# Replacements in a nanobody against a DUF4440 domain

The surface covered by this nanobody combined the start of the target chain, where it led into a helix, with a stretch of strand and the loop that followed. The target was a DUF4440 domain-containing protein from Valvatida. All structures and binding effects here were computed and would need testing at the bench.

Target sequence: MEGAKAAIEAKKAEWKRHFEENNLKAIGEIYAVDCKLLPHGKPTVHGRHDIPDGLKELRMKGTTSLSWETDELGPMTGNGDVIFELGNYKFLKSDGSSVTEGKHVVIWKKASNGYEMYIDIFNENK

Starting nanobody: QVQLQESGGGLVQAGGSLRLSCAASGNIFSRYSMGWYRQAPGKEREFVAAINSLGMTFYADSVKGRFTISRDNAKNTVYLQMNSLKPEDTAVYYCASNLDEYWGQGTQVTVSS

Numbering is sequential along each chain, with no antibody scheme applied. The target's strand residues D71 to P75 faced the binder's CDR loops, and its M76 to G78 lay against CDR2. Its M1 to K5 met CDR3 and the framework. Each mutant was built on the best design so far, called the template, and compared with it.

## N98->Y

In CDR3, N98 hydrogen-bonded to the backbone of target D71 and L73 and lay against E72 and L73. Predicted binding after N98->Y moved downward, and the mutant could not be placed reliably. A ring probably could not reproduce the compact amide's bonds to the strand.

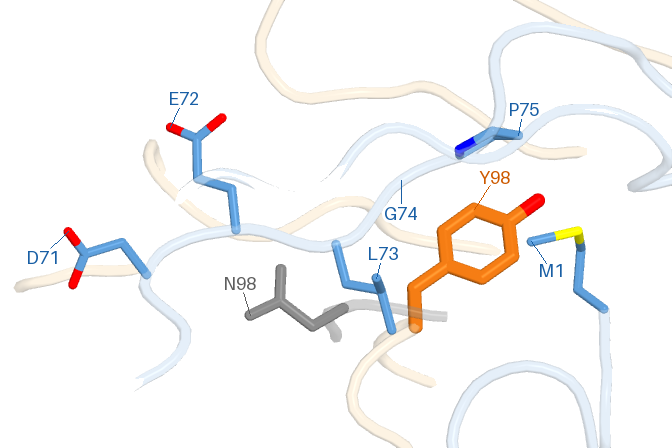
N98->Y beside target D71 to P75, with the old side chain gray, the new one orange and target residues blue. In every panel, a dashed line is a polar contact in that particular model; the description keeps to bonds found in a majority of the models.

## S53->L

S53 in CDR2 hydrogen-bonded to target E72 through both backbone and side chain. Modelled binding after S53->L deteriorated sharply, leaving no dependable docking arrangement. Leucine lacks the hydroxyl and presumably brought unwelcome hydrocarbon bulk up to the carboxylate.

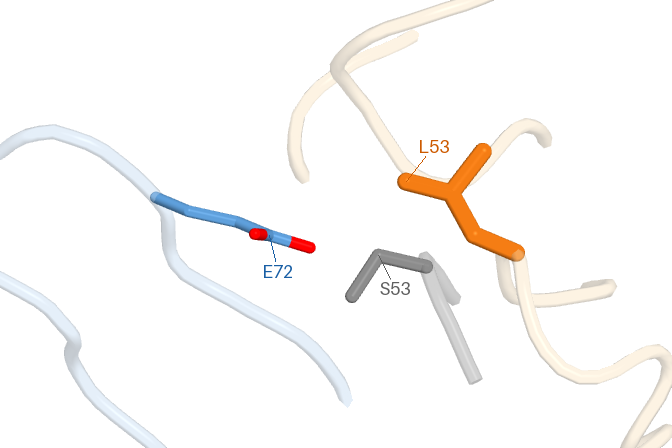
S53->L beside target E72.

## S33->I, S53->T and F58->Y

S33 in CDR1, like S53, bonded to target E72 through backbone and side chain, while F58 in CDR2 covered target P75 to G78. With all three replaced, the template was predicted to be much the better binder. The mutant's position was uncertain. Branching at both serines may have crowded E72, but no replacement could be blamed individually.

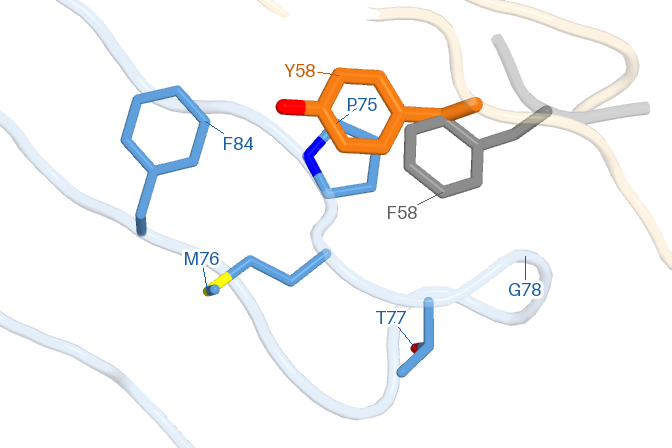
F58->Y beside target P75 to G78 and F84.

## S33->R

This mutant changed only S33, a hydrogen-bond partner of target E72. Computed binding under S33->R was severely impaired, and no trustworthy complex emerged. Arginine complements glutamate in charge, but it was probably too long for this position.

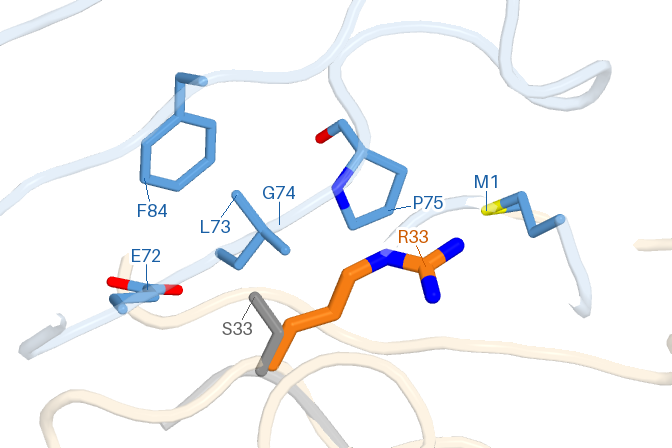
S33->R laid onto the earlier design's pose, beside target M1, E72 to P75 and F84.

## Y32->Q

Y32 in CDR1 only grazed target D71 and E72. With Y32->Q, the binder was predicted to track the template closely, and the template stayed.

Glutamine was equally peripheral, suggesting that the ring had contributed little. Elsewhere, binder F47 gained a backbone hydrogen bond to target E2, and L99 reached target M1 and A4. Binder R45 lost its salt bridge to E2, and D100 lost contact with E2 and its bond to the K5 backbone.

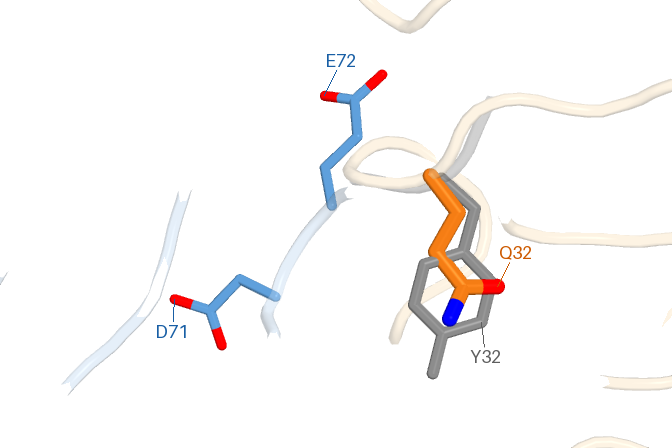
Y32->Q beside target D71 and E72.

## A50->Y

A50 in CDR2 lay just within reach of target P75. After A50->Y, modelled binding moved downward. Tyrosine did settle against the proline, but binder S33 lost its side-chain bond to target E72. The added bulk may have nudged the neighboring loop out of position.

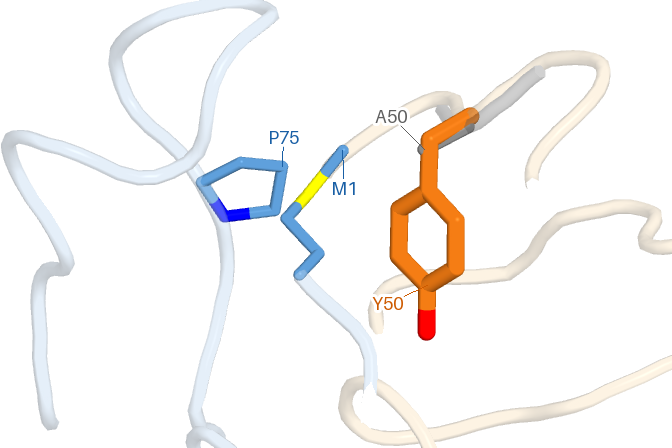
A50->Y beside target M1 and P75.

## R31->H, M56->W and F58->Q

R31 in CDR1 skimmed target D71 and E72, M56 in CDR2 brushed M76, and F58 covered P75 to G78. Predicted binding deteriorated greatly with these replacements, and the mutant had no reliable placement. Losing a positive charge near the acids or reshaping CDR2 could each have mattered.

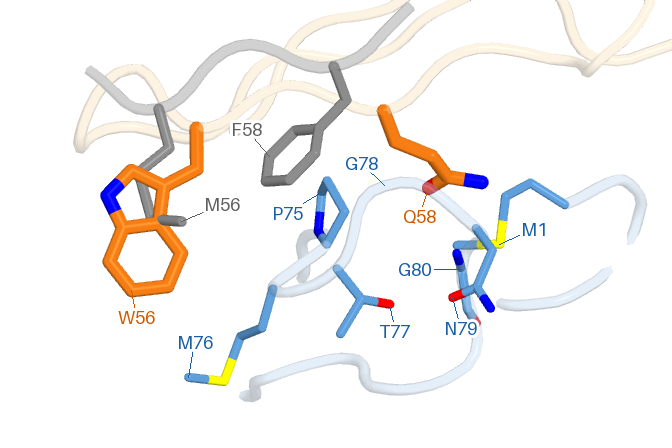
F58->Q and M56->W beside target M1 and P75 to G80.

## Y32->R

Y32 still made only glancing contact with target D71 and E72. With Y32->R in place, the template was outperformed in the prediction, and this mutant became the new template.

Arginine also stayed at the margin, and the shifts around target M1 to K5 matched those seen with glutamine, so contacts did not explain the difference. Longer-range attraction to the two acidic residues was a plausible reason.

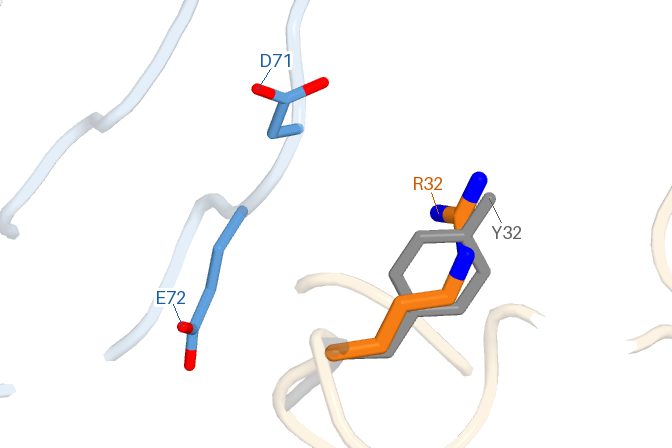
Y32->R beside target D71 and E72.

## F29->V

F29 in CDR1 had no persistent contact with the target. Computed binding under F29->V was improved, and the replacement was carried forward. Valine made no steady contact either, although a salt bridge from binder E101 to target K5 was present where the template lacked it. The effect was presumably indirect, perhaps through the conformation of CDR1.

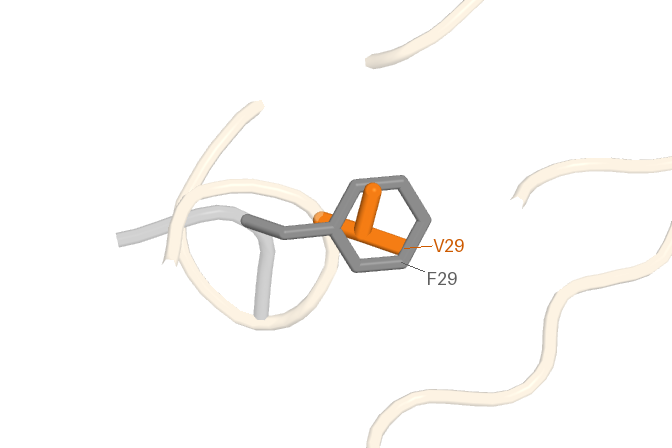
F29->V, with no target residue close enough to be drawn.

## N98->S

In this template, N98 rested against target E72 and L73 and bonded to the L73 backbone. With N98->S, the binder was expected to underperform the template by a wide margin. Serine only skirted target K5 and D71 to L73, and binder L99 lost A4 and K5. Though polar, serine was probably too short to reach the strand as asparagine had.

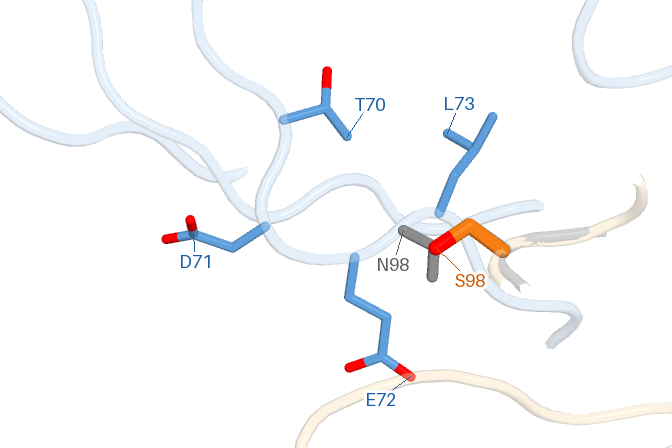
N98->S beside target T70 to L73.

## R32->G, S33->A and F58->Q

R32 sat loosely by target D71 and E72, S33 bonded to E72, and F58 covered P75 to G78. Predicted binding after the three replacements moved steeply downward.

G32 remained peripheral, A33 made no hydrogen bond to E72, and Q58 touched target M1, P75 and G78 to G80. Binder A50 gained P75, but N98 lost its packing with L73, L99 lost G74 and I83, and binder E46 approached the like-charged target E2. The grip on the strand seemed to have loosened, though no single cause was isolated.

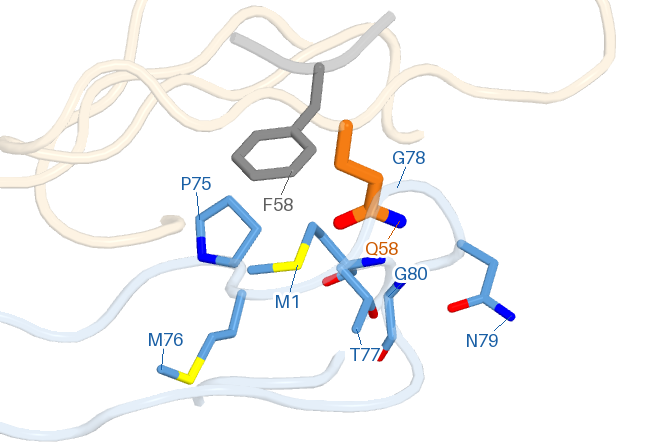
F58->Q beside target M1 and P75 to G80.

## S33->A, F58->I and D100->E

Here the replaced residues were S33, bonded to target E72; F58, over P75 to G78; and D100 in CDR3, bonded to the backbone of target G3. Modelled binding improved, and all three replacements entered the template.

A33 kept the backbone bond to E72, so the serine hydroxyl was dispensable in this setting. I58 lay against M76 and T77, while binder F47 took up P75 and G78 and A50 met P75. Against that, E100 sat near the like-charged target E2, and binder F47 lost its bond to E2, N52 its bond to P75, and L99 its contact with A4. Better nonpolar packing around the proline may have outweighed these costs, but the credit could not be divided.

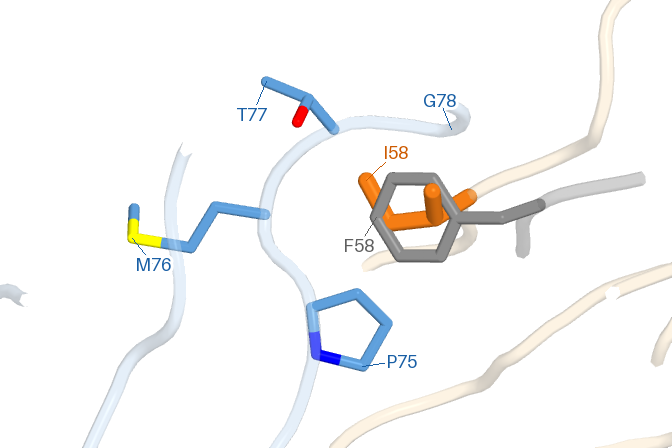
F58->I beside target P75 to G78.

## S53->T

S53 still held target E72 through backbone and hydroxyl. With S53->T, the template was predicted to remain the better binder. Threonine kept both bonds and pressed against E72, as did binder A33. Binder F47 regained its bond to target E2 but left P75. Even an extra methyl group seemed enough to shift the fit.

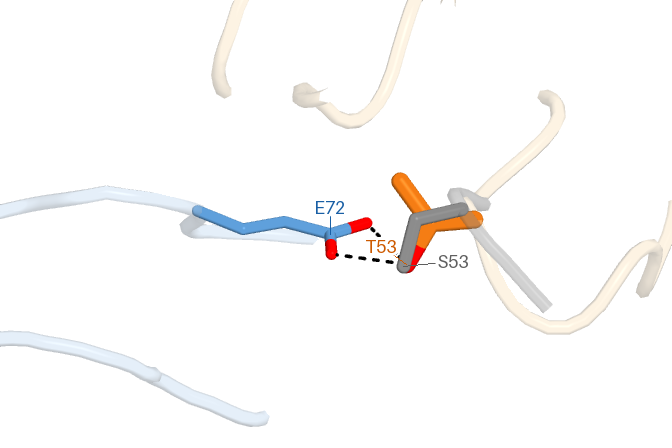
S53->T beside target E72.

## A50->I

A50 now rested directly against target P75. Computed binding under A50->I was badly impaired. Isoleucine touched target M1 and P75, but binder F47 traded P75 and G78 for E2, I58 lost M76, and binder E46 neared the negative charge of E2. As with tyrosine, a larger residue here apparently cost its neighbors their contacts.

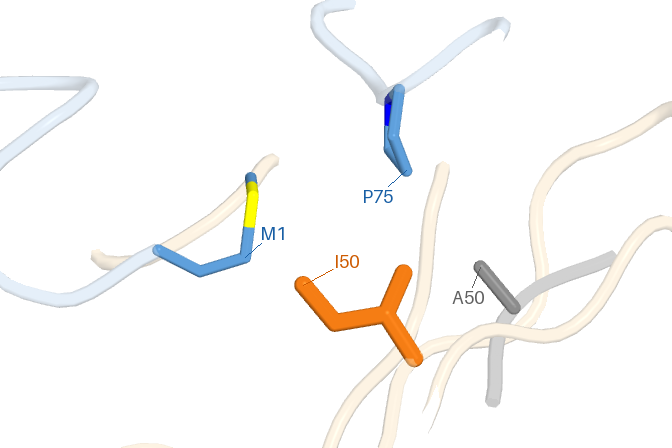
A50->I beside target M1 and P75.

## L99->A

L99 in CDR3 spanned target M1, L73, G74, P75 and I83. With L99->A, the binder was predicted to fall far short of the template. Alanine retained only L73, and binder F47 lost M1. The truncation probably left a largely hydrophobic patch unfilled.

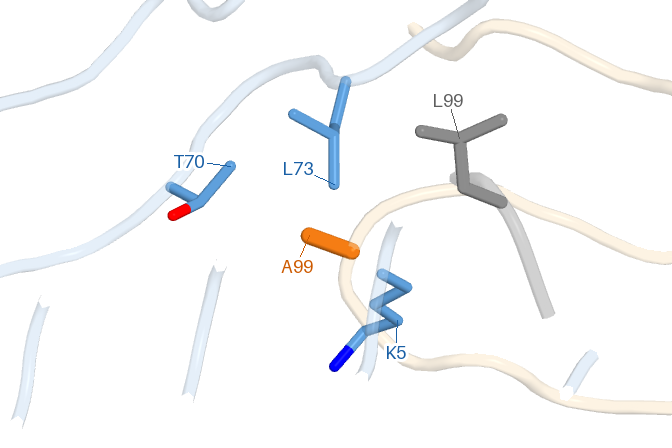
L99->A, with the old binder laid onto the new pose, beside target K5, T70 and L73.

## S53->R, I58->R and E100->Q

S53 bonded to target E72, I58 lay against M76 and T77, and E100 sat near the acidic E2. After these replacements, modelled binding moved sharply downward, and the complex could not be modelled with confidence. Any relief of repulsion at E2 may have been swamped by two long, charged side chains in CDR2.

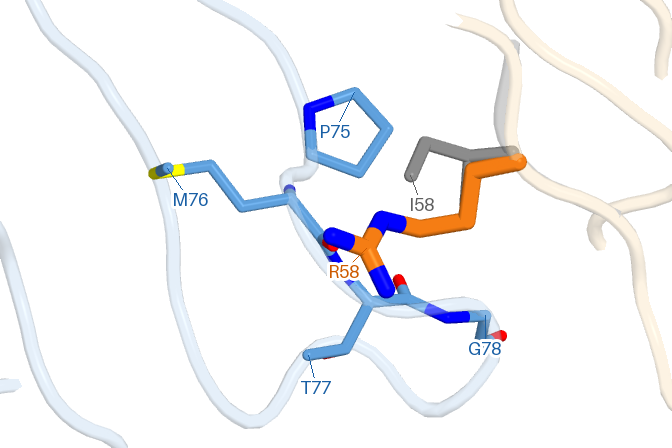
I58->R laid onto the earlier design's pose, beside target P75 to G78.

## N98->G

N98 in this template bonded to the backbone of target D71 and L73 and contacted E72 and L73. Predicted binding after N98->G deteriorated markedly, with no credible placement. Glycine removed the amide and may have loosened CDR3. Together with tyrosine and serine, it suggested that both the reach and the bonding pattern of asparagine mattered.

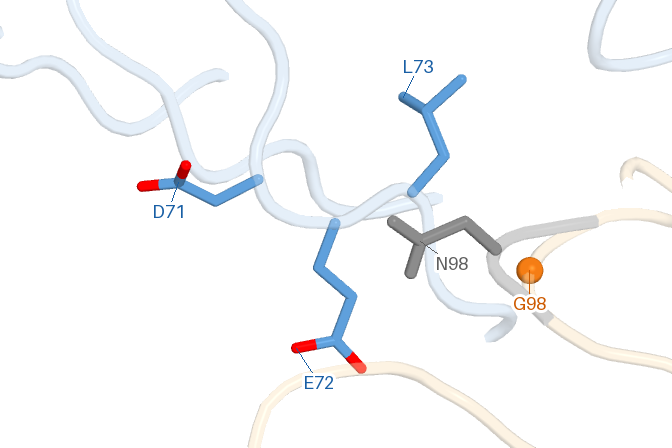
N98->G beside target D71 to L73.

## L99->V

L99 filled the patch formed by target M1, L73 to P75 and I83. With L99->V, the template was again computed to be the better binder.

Valine kept M1, L73 and G74 and added a main-chain hydrogen bond with L73, while binder R45 bonded to target E2 and E100 contacted E2 and G3. It no longer reached P75 or I83, however. The penalty was milder than for alanine, consistent with a need for leucine's full length.

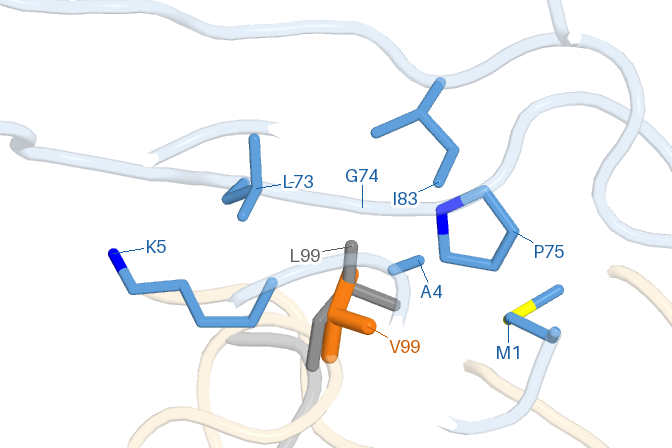
L99->V beside target M1, A4, K5, L73 to P75 and I83.

## The resulting design

The best design carried F29->V, Y32->R, S33->A, F58->I and D100->E. It was predicted to bind far better than the starting nanobody, with a confidently modelled interface.

Final nanobody: QVQLQESGGGLVQAGGSLRLSCAASGNIVSRRAMGWYRQAPGKEREFVAAINSLGMTIYADSVKGRFTISRDNAKNTVYLQMNSLKPEDTAVYYCASNLEEYWGQGTQVTVSS

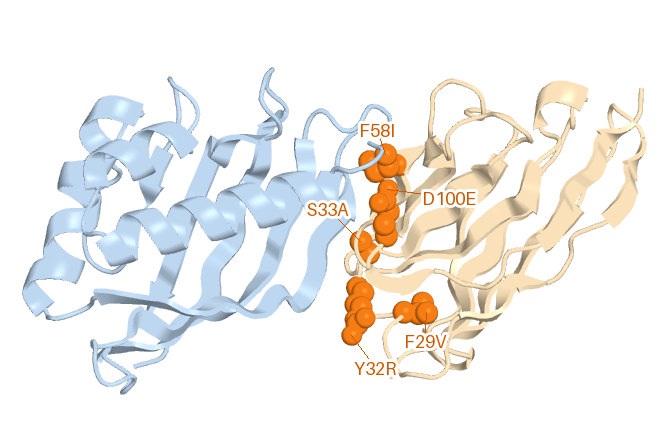
The final complex, with the target pale blue, the binder pale orange and side chains that differ from the start as orange spheres.

## What this target wants

The predictions favored a close fit along the target's D71 to P75 strand. That meant asparagine at binder position 98 to bond to the strand backbone, and leucine at 99 to span target M1, L73 to P75 and I83. Target E72 was best served by serine at binder position 53 and a small residue at 33 that preserved the backbone bond.

Around target P75 to G78, the favored arrangement was nonpolar: a small alanine at binder position 50, flanked by F47, M56 and I58. At the margin, arginine at 32 near the target's acids and valine at 29 each helped predicted binding without steady contacts of their own. Binder E101 lay against target K5, while E100 near target E2 was tolerated but never shown to help alone.

The predictions argued against added bulk at binder positions 33, 50 and 53, against shortening L99, and against exchanging N98 for a ring or a smaller residue. New contacts at one position were a poor guide when neighboring residues lost theirs.